User: How does this starting minibinder sit on its target, peroxisomal membrane protein 2 from Glossina?

Target: MSLSKPLYSLFGVYFEQLFSHPIRTKSITNSVLAASANYASQRIDGQKVVNQQSVVAYALFGLLFGGSVPHYFYQAIEWLFRHDFKYRKFVQFISERLVYTPIYQALCLYILSLFESNSHDIALKSAEKLYWPLLKANWQYFTFFVWLNVYYVPPMLREFFTTIVAFMWMTYIARKRRRFQENQAVNSKSKPN

Starting design: QGGSSKREDAEMQIDYLRFMIEYTQEEIRELEETGGDPEELAAAKAELAAYRAKLQEVIELSQ

Co-folded model of the target and the binder:
């Protein structure tokens, strides 16, 4: 009996759940992914005591928004561009990059800060300051890895490649947000209320 | 990020099922060549039939 057979069966269970229950499956997957990425970011930063509230905030965001929001967006894109035409797939890709990603990035930055028990004003400030640098990095990062995925990754493995890429991106976001929060704490101490 | 449409979800399952059909066919071929356990051969043939039925179902549902 090959060790690869149980692995292939596990893929089958996941793909069946994804087809039958897409929002539920995507929400759970993205919750685990976001929480794991936040935890990994803290370990990379050398945190002695893991901030559990932040991990839970990322898990909650993935659970509430990580499955449902992209699911409905991709449904809308498929409906809006349902007619076959020469550049249909390119237009769908550009719509995702130029419309969806800016909106989702803003949602992510604002909501994660709120889930970490920051005030509305702090959440907006963090979103404003981090938004453009992270959006530019997102466009550079995912353009590169989408190219790799399409041209070099076998079709069966493309989902797993995408998951790995998303994990690394979320880890990067978590580190950038933490650096911003640390800088805000230092500035607050040097400028007493 | 990592979003996918209903069509893309179906395509992933179709690609998986086609891979498993080929994989199971090779298992059956190997068992027949080596004179493997008849019970394992029957189970593999049943598994192949199940994958083919599921593939047809997913294709029909995704039309």
């Amino acid at each position: 009996m090959s060790l690869s057979k149980p692995l292939y069966s596990l893929f089958g269970v996941y793909f069946e759940q994804l087809f039958s229950h897409p929002i539920r499956t995507k929400s759970i997957t993205n919750s685990v992914l976001a929480a794991s990425a936040n935890y990994a970011s803290q370990r990379i930063d050398g945190q002695k005591v893991v901030n559990q509230q932040s991990v839970v905030a990322y898990a909650l965001f993935g659970l509430l928004f990580g499955g449902s929001v992209p699911h409905y967006f991709y449904q809308a894109i498929e409906w809006l561009f349902r007619h076959d035409f020469k550049y249909r797939k390119f237009v769908q890709f550009i719509s995702e990059r130029l419309v969806y990603t800016p909106i989702y990035q803003a949602l992510c930055l604002y909501i994660l800060s709120l889930f970490e028990s920051n005030s509305h004003d702090i959440a907006l400030k963090s979103a404003e300051k981090l938004y453009w640098p992270l959006l530019k990095a997102n466009w550079q990062y995912f353009t590169f890895f989408v190219w790799l995925n399409v041209y070099y990754v076998p079709p069966m493995l493309r989902e797993f490649f995408t998951t790995i890429v998303a994990f690394m991106w979320m880890t990067y976001i978590a580190r950038k947000r933490r650096r911003f929060q640390e800088n805000q704490a230092v500035n607050s101490k040097s400028k007493p209320n | 990020q990592g979003g996918s449409s209903k069509r893309e979800d179906a395509e992933m399952q179709i690609d998986y099922l086609r891979f498993m059909i080929e994989y199971t066919q090779e298992e059956i071929r190997e068992l027949e060549e080596t004179g493997g356990d008849p019970e394992e051969l029957a189970a593999a043939k049943a598994e192949l039939a199940a994958y083919r039925a599921k593939l047809q179902e997913v294709i029909e549902l995704s039309q």

Model: Its first helix lies along a largely hydrophobic target surface that includes Tyr8, Phe15, Leu18, Phe19 and Met156. Its second helix reaches target Lys5, Glu16 and Phe19, and its opening loop lies near target Lys26 and Tyr74. All structures and binding effects here are computed, not measured in a laboratory.

User: Binder Asp9 touches target Leu18 and forms a salt bridge with target Lys26. What's the likely effect of Asp9Tyr?

Model: Likely no real change. The ring meets target Leu18, Phe19 and Pro22, but the salt bridge goes, as do binder Ser4's hydrogen bonds to Lys26. Gains and losses may cancel.

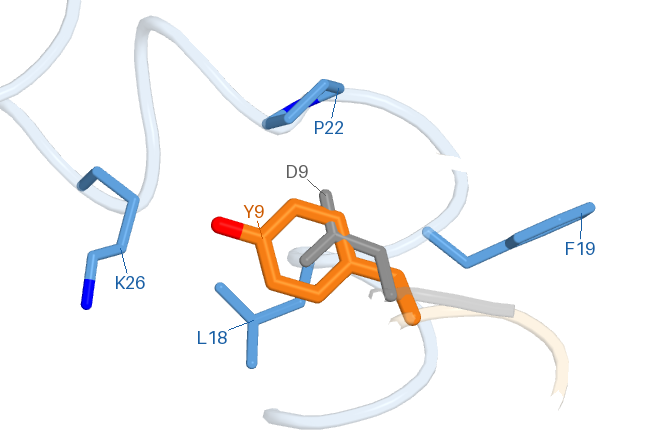
Asp9Tyr, with the old side chain gray, the new one orange, and target Leu18, Phe19, Pro22 and Lys26 blue. These views use one predicted model apiece and draw its polar contacts as dashes; the discussion ignores those that don't recur across predictions.

User: Does Asp9Met, replacing that same salt-bridging residue, bind more tightly than the starting design?

Model: No, predicted binding is essentially unchanged. Methionine rests against target Leu18 and Pro22 and gives up the same links to Lys26, apparently another even trade.

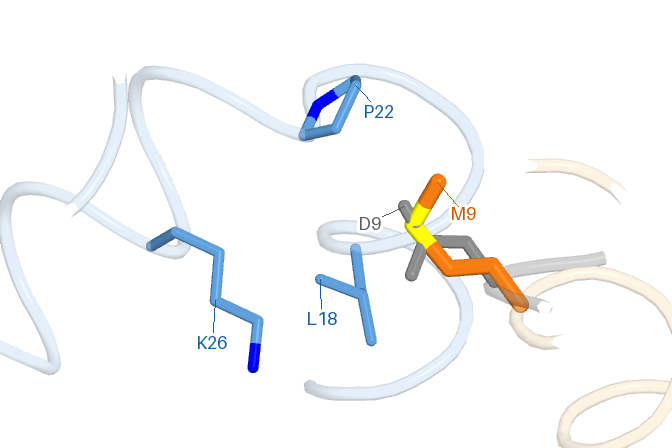
Asp9Met beside target Leu18, Pro22 and Lys26.

User: Binder Ser4 hydrogen-bonds to target Lys26, and binder Tyr23 lies against target Lys5 and Tyr8. Does Ser4Asp/Tyr23Ser improve complementarity?

Model: No, predicted binding worsens greatly, and the binder cannot be placed reliably. Losing the large ring could be costly, but this step cannot separate the two replacements.

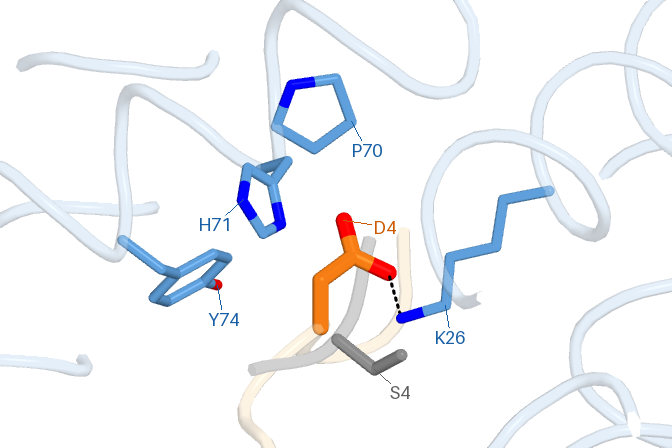
Ser4Asp near target Lys26, Pro70, His71 and Tyr74.

User: Binder Phe19 contacts target Tyr8 and Met156. What's the likely effect of Phe19Ile?

Model: Likely a loss in binding. Isoleucine keeps both partners, though binder Tyr23 leaves target Tyr8 and binder Ser5 leaves target Tyr74. A side chain branched close to the backbone may fit this spot poorly.

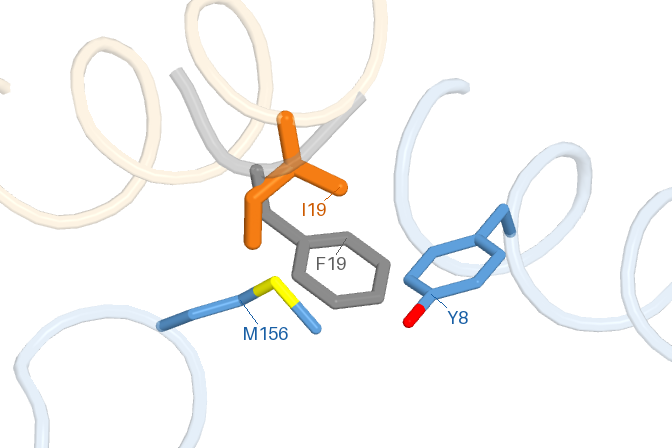
Phe19Ile with target Tyr8 and Met156.

User: Does Ser4Asp alone, replacing the serine bonded to target Lys26, bind more tightly than the best design so far?

Model: No, predicted binding is weaker, and the pose is too uncertain to show why. The drop is smaller than with the pair, suggesting that Tyr23Ser adds harm of its own.

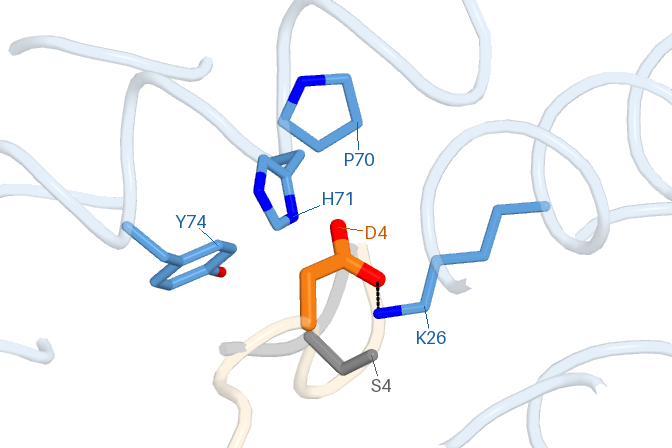
Ser4Asp with target Lys26, Pro70, His71 and Tyr74.

User: Binder Met20 touches target Tyr8, and binder Tyr23 touches both Tyr8 and Lys5 there. Does Met20Leu/Tyr23Phe improve the fit?

Model: No, modelled binding worsens, with no dependable pose. Both replacements are conservative, so this patch may be sensitive to shape or to the missing hydroxyl. Either could be responsible.

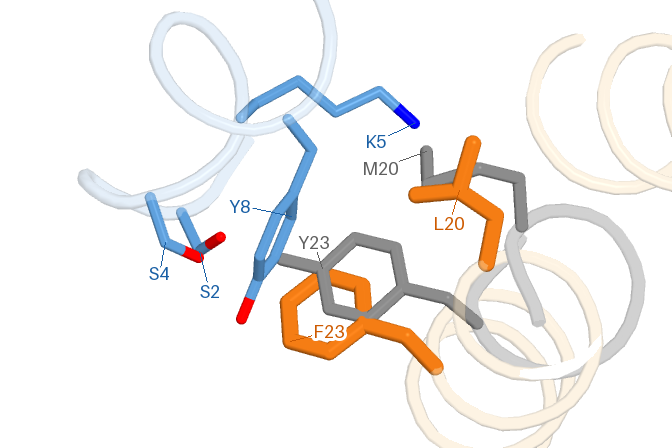
Met20Leu/Tyr23Phe near target Ser2, Ser4, Lys5 and Tyr8.

User: Binder Arg7 forms a salt bridge with target Glu78 but sits near the positive target residues Arg88 and Lys89. What's the likely effect of Arg7Glu?

Model: Likely no real change. Glutamate pairs with Arg88 and Lys89 instead, and binder Glu11 gains a salt bridge to target Arg158. With both charges on offer nearby, position 7 seems able to take either sign.

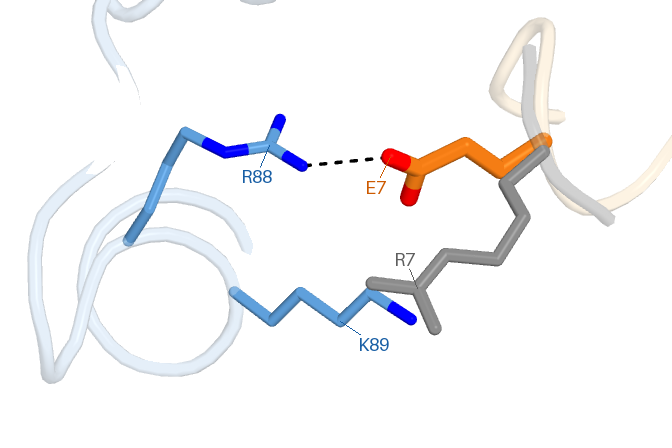
Arg7Glu with target Arg88 and Lys89, the old binder laid onto the new pose.

User: Binder Lys6 rests against target His71 and Gln75. Does Lys6Arg bind more tightly?

Model: No, computed binding is about the same. Arginine leaves those residues and only grazes target Phe19, so the lysine's contacts probably contribute little.

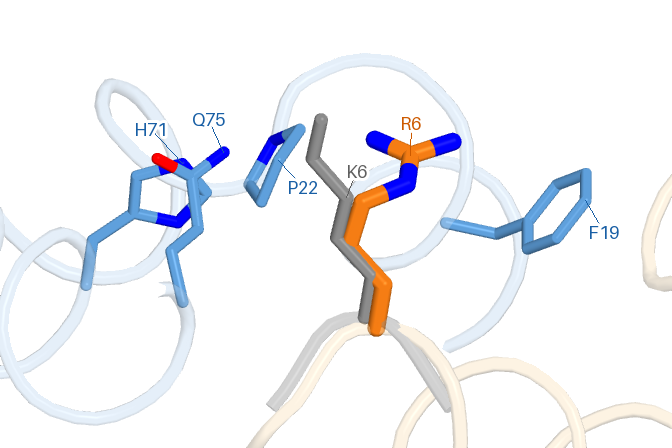
Lys6Arg among target Phe19, Pro22, His71 and Gln75.

User: Binder Asp9 still touches target Leu18 and pairs with target Lys26. Does Asp9Asn improve complementarity?

Model: Yes, predicted binding improves, making this the best design so far. Asparagine keeps touching Leu18 and hydrogen-bonds to its backbone. Unlike aspartate, its amide can donate to a carbonyl oxygen, which plausibly outweighs losing the salt bridge and binder Ser4's bonds to Lys26.

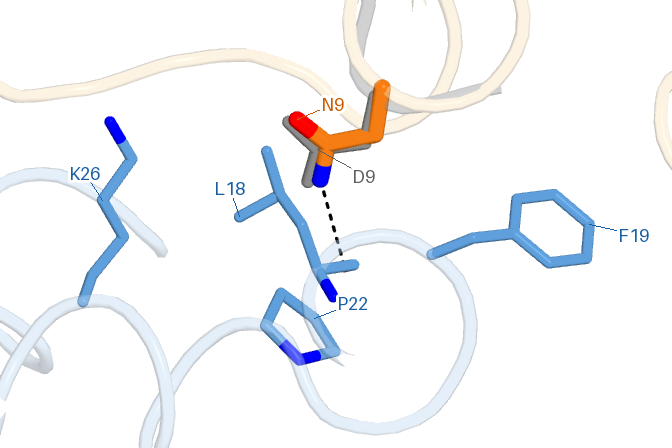
Asp9Asn with target Leu18, Phe19, Pro22 and Lys26.

User: With Asn9 in place, binder Lys6 touches target Gln75. What's the likely effect of Lys6Asp?

Model: Likely a gain in binding, and it is carried forward with Asn9. Aspartate hydrogen-bonds to Gln75 through both side chain and backbone. Binder Ser5 also meets Gln75, and the backbone of binder Ser4 bonds to target His71. The short side chain may let the start of the helix settle against the target.

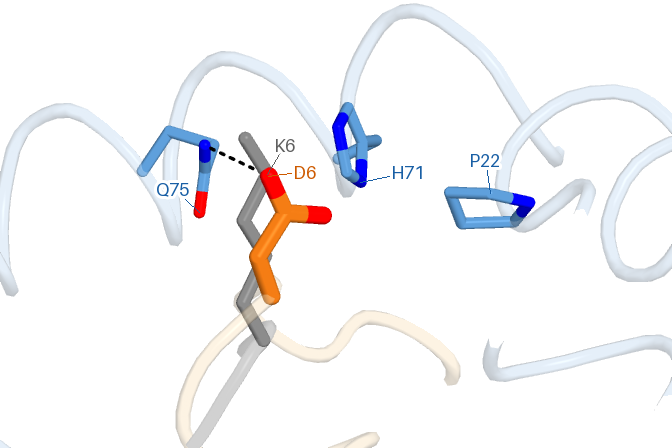
Lys6Asp with target Pro22, His71 and Gln75.

User: Binder Arg7 pairs with target Glu78 near target Arg88, while binder Glu11 brushes target Lys89. Does Arg7Lys/Glu11Val bind more tightly than the best design so far?

Model: No, predicted binding is weaker. Lysine keeps arginine's contacts, valine skims target Pro155, and binder Met12 loses target Leu18. Valine suits helices poorly and might be the cause, but neither replacement is isolated.

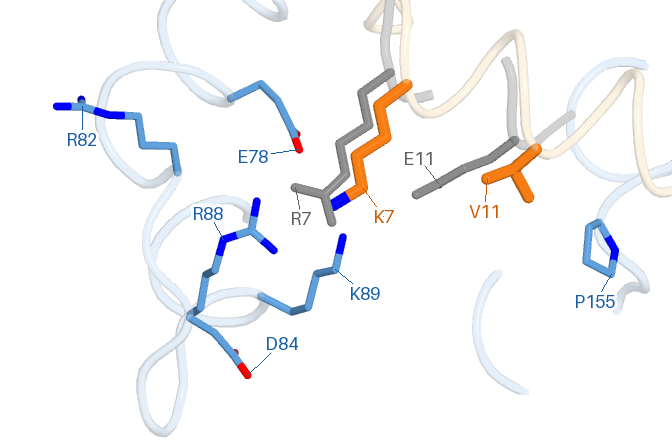
Arg7Lys/Glu11Val near target Glu78, Arg88, Lys89 and Pro155.

User: Binder Asn9 touches target Leu18 and bonds to its backbone. Does Asn9Ile improve the fit?

Model: No, predicted binding worsens greatly. Isoleucine contacts target Leu18 and Phe19 but cannot make that bond, and the binder's backbone bonds to target His71 and Gln75 disappear too. New contacts around target Pro155 and Met156 evidently don't compensate. Since tyrosine and methionine roughly match aspartate here, isoleucine's branching may add to the cost.

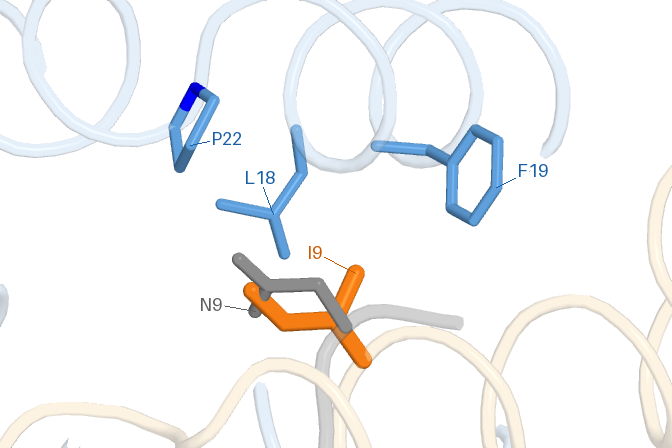
Asn9Ile with target Leu18, Phe19 and Pro22.

User: Binder Ala10 sits against target Phe19. What's the likely effect of Ala10Asn?

Model: Likely a large loss in binding. Asparagine still touches the ring, but binder Asn9 loses its bond to target Leu18, and binder Ser4 and Ser5 lose target His71 and Gln75. A larger, polar group probably crowds this spot and displaces its neighbors.

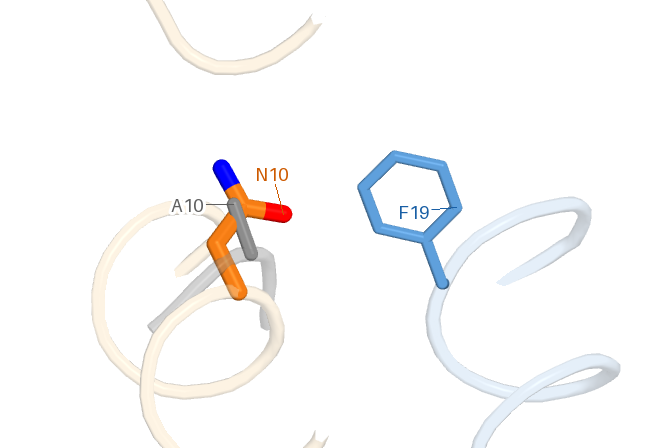
Ala10Asn against target Phe19.

User: Binder Arg7 still leans on target Glu78 and forms a salt bridge with it. Does Arg7His bind more tightly?

Model: No, modelled binding is essentially unchanged. Histidine touches Glu78 without the salt bridge, and the repulsion from target Arg88 goes too. Those effects may offset each other.

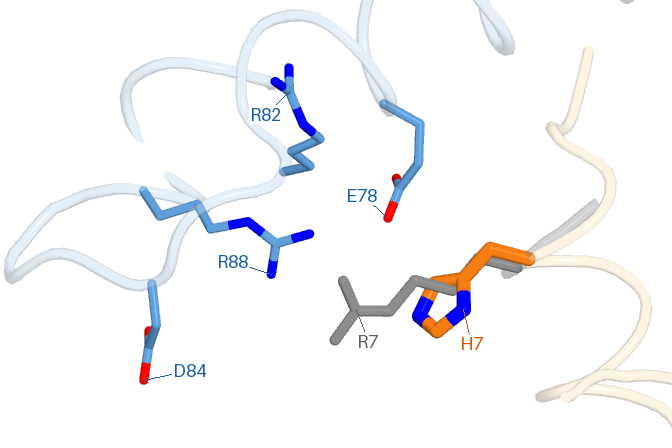
Arg7His among target Glu78, Arg82, Asp84 and Arg88.

User: Binder Gln13 touches target Phe15 and hydrogen-bonds to target Glu16, while binder Phe19 contacts target Tyr8 and Met156. Does Gln13Met/Phe19Leu improve complementarity?

Model: No, predicted binding stays about level. Methionine lies against Phe15 and Glu16 without hydrogen bonds. Leucine keeps Met156, but it and binder Tyr23 both lose Tyr8. Each replacement may be harmless, or one may mask the other.

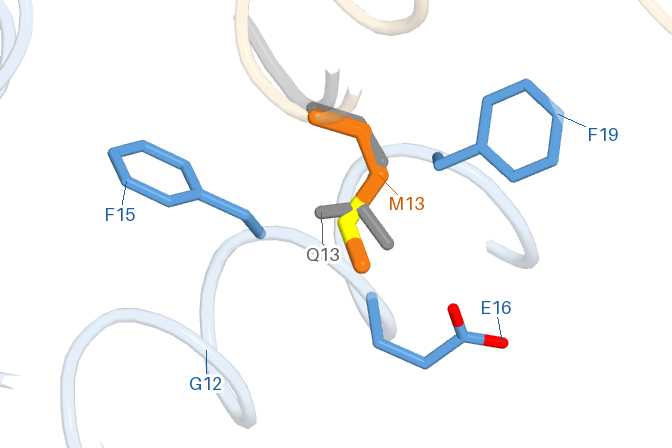
Gln13Met with target Gly12, Phe15, Glu16 and Phe19.

User: Binder Glu11 lightly touches target Lys89, and binder Gln13 has its contacts with target Phe15 and Glu16. What's the likely effect of Glu11Asp/Gln13Tyr?

Model: Likely a gain in binding, and both are carried forward. Tyrosine spans target Phe15, Glu16 and Phe19, while aspartate just grazes target Pro155. Binder Lys54 loses its salt bridge to Glu16. Aromatic packing is a plausible source of the gain, though neither replacement is tested alone.

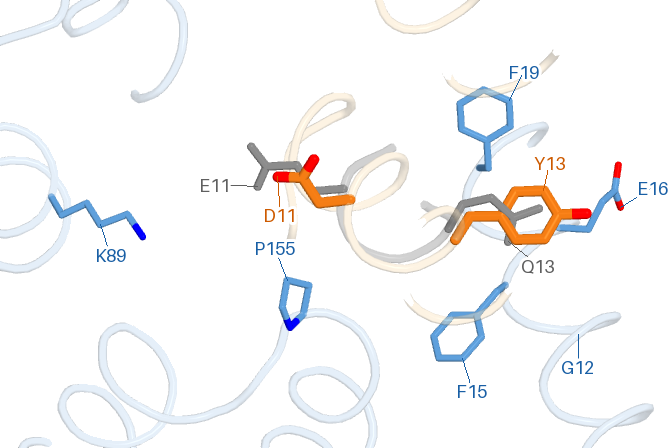
Glu11Asp/Gln13Tyr with target Phe15, Glu16, Phe19, Lys89 and Pro155.

User: Binder Tyr16 nestles among target Tyr8, Phe11, Gly12, Phe15 and Met156, and hydrogen-bonds to the Tyr8 backbone. Does Tyr16Leu bind more tightly than the best design so far?

Model: No, predicted binding is far weaker. Leucine keeps Phe11, Phe15 and Met156 but loses Tyr8, Gly12 and the hydrogen bond. Binder Met12 also slips off Phe15. The site seems to need tyrosine's reach, its hydroxyl, or both.

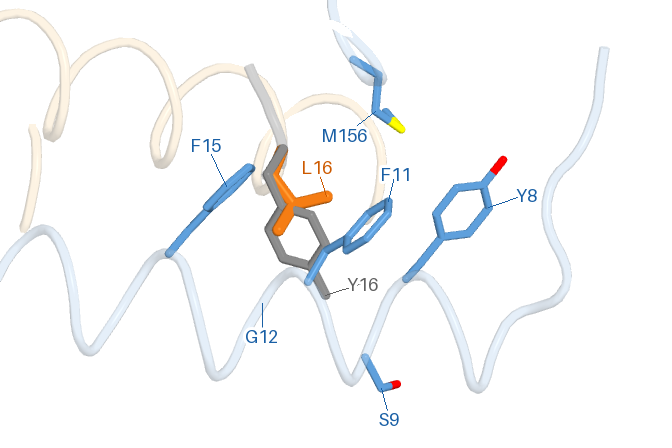
Tyr16Leu among target Tyr8, Phe11, Gly12, Phe15 and Met156.

User: Binder Leu61, on the second helix, rests on target Phe19. Does Leu61Asp improve the fit?

Model: No, computed binding is about the same, so leucine stays. Aspartate hardly reaches the ring, suggesting that this contact is peripheral.

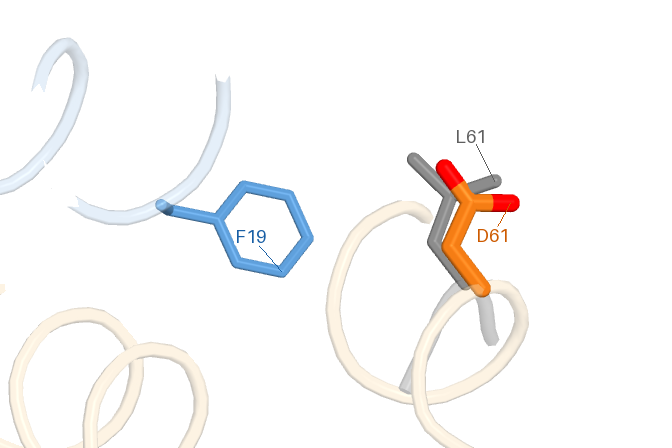
Leu61Asp beside target Phe19.

User: Which design comes out best overall?

Model: The one carrying Lys6Asp/Asp9Asn/Glu11Asp/Gln13Tyr. It is predicted to bind far better than the starting design, with a confidently modelled interface.

Final design: QGGSSDRENADMYIDYLRFMIEYTQEEIRELEETGGDPEELAAAKAELAAYRAKLQEVIELSQ

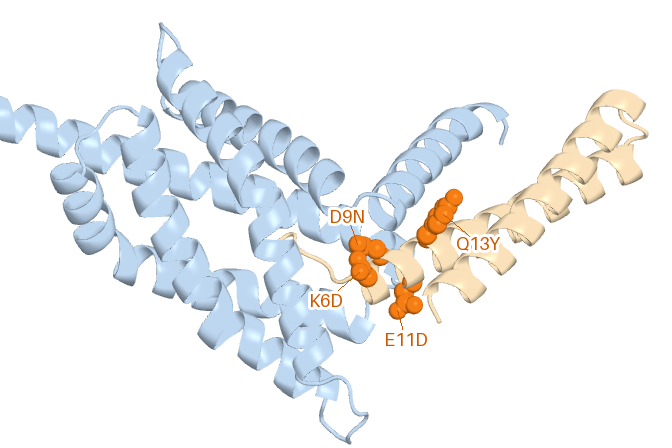
The final complex, with the target pale blue, the binder pale orange, and side chains that differ from the start as orange spheres.

User: What does this target want from a binder?

Model: The predictions favor a helix that covers the target's aromatic surface and is secured by well-placed hydrogen bonds. Binder position 16 wants tyrosine, reaching past target Gly12 to the Tyr8 backbone. Position 10 favors a small residue like alanine against target Phe19. Position 9 favors asparagine, bonded to the target's Leu18 backbone, and position 6 favors aspartate, bonded to target Gln75. Tyrosine at 13 spans target Phe15 and Phe19, though its support comes only in combination with binder Asp11. Binder Phe19, Met20 and Tyr23 cover target Tyr8 and are best kept, although the evidence for the last two also comes from paired replacements.

Binder positions 7 and 61 look tolerant, and adding salt bridges or hydrophobic contacts does not by itself improve predicted binding. The predictions argue against isoleucine at binder positions 9 and 19, asparagine at 10, aspartate at 4, and trading the tyrosine at 16 for a shorter side chain like leucine.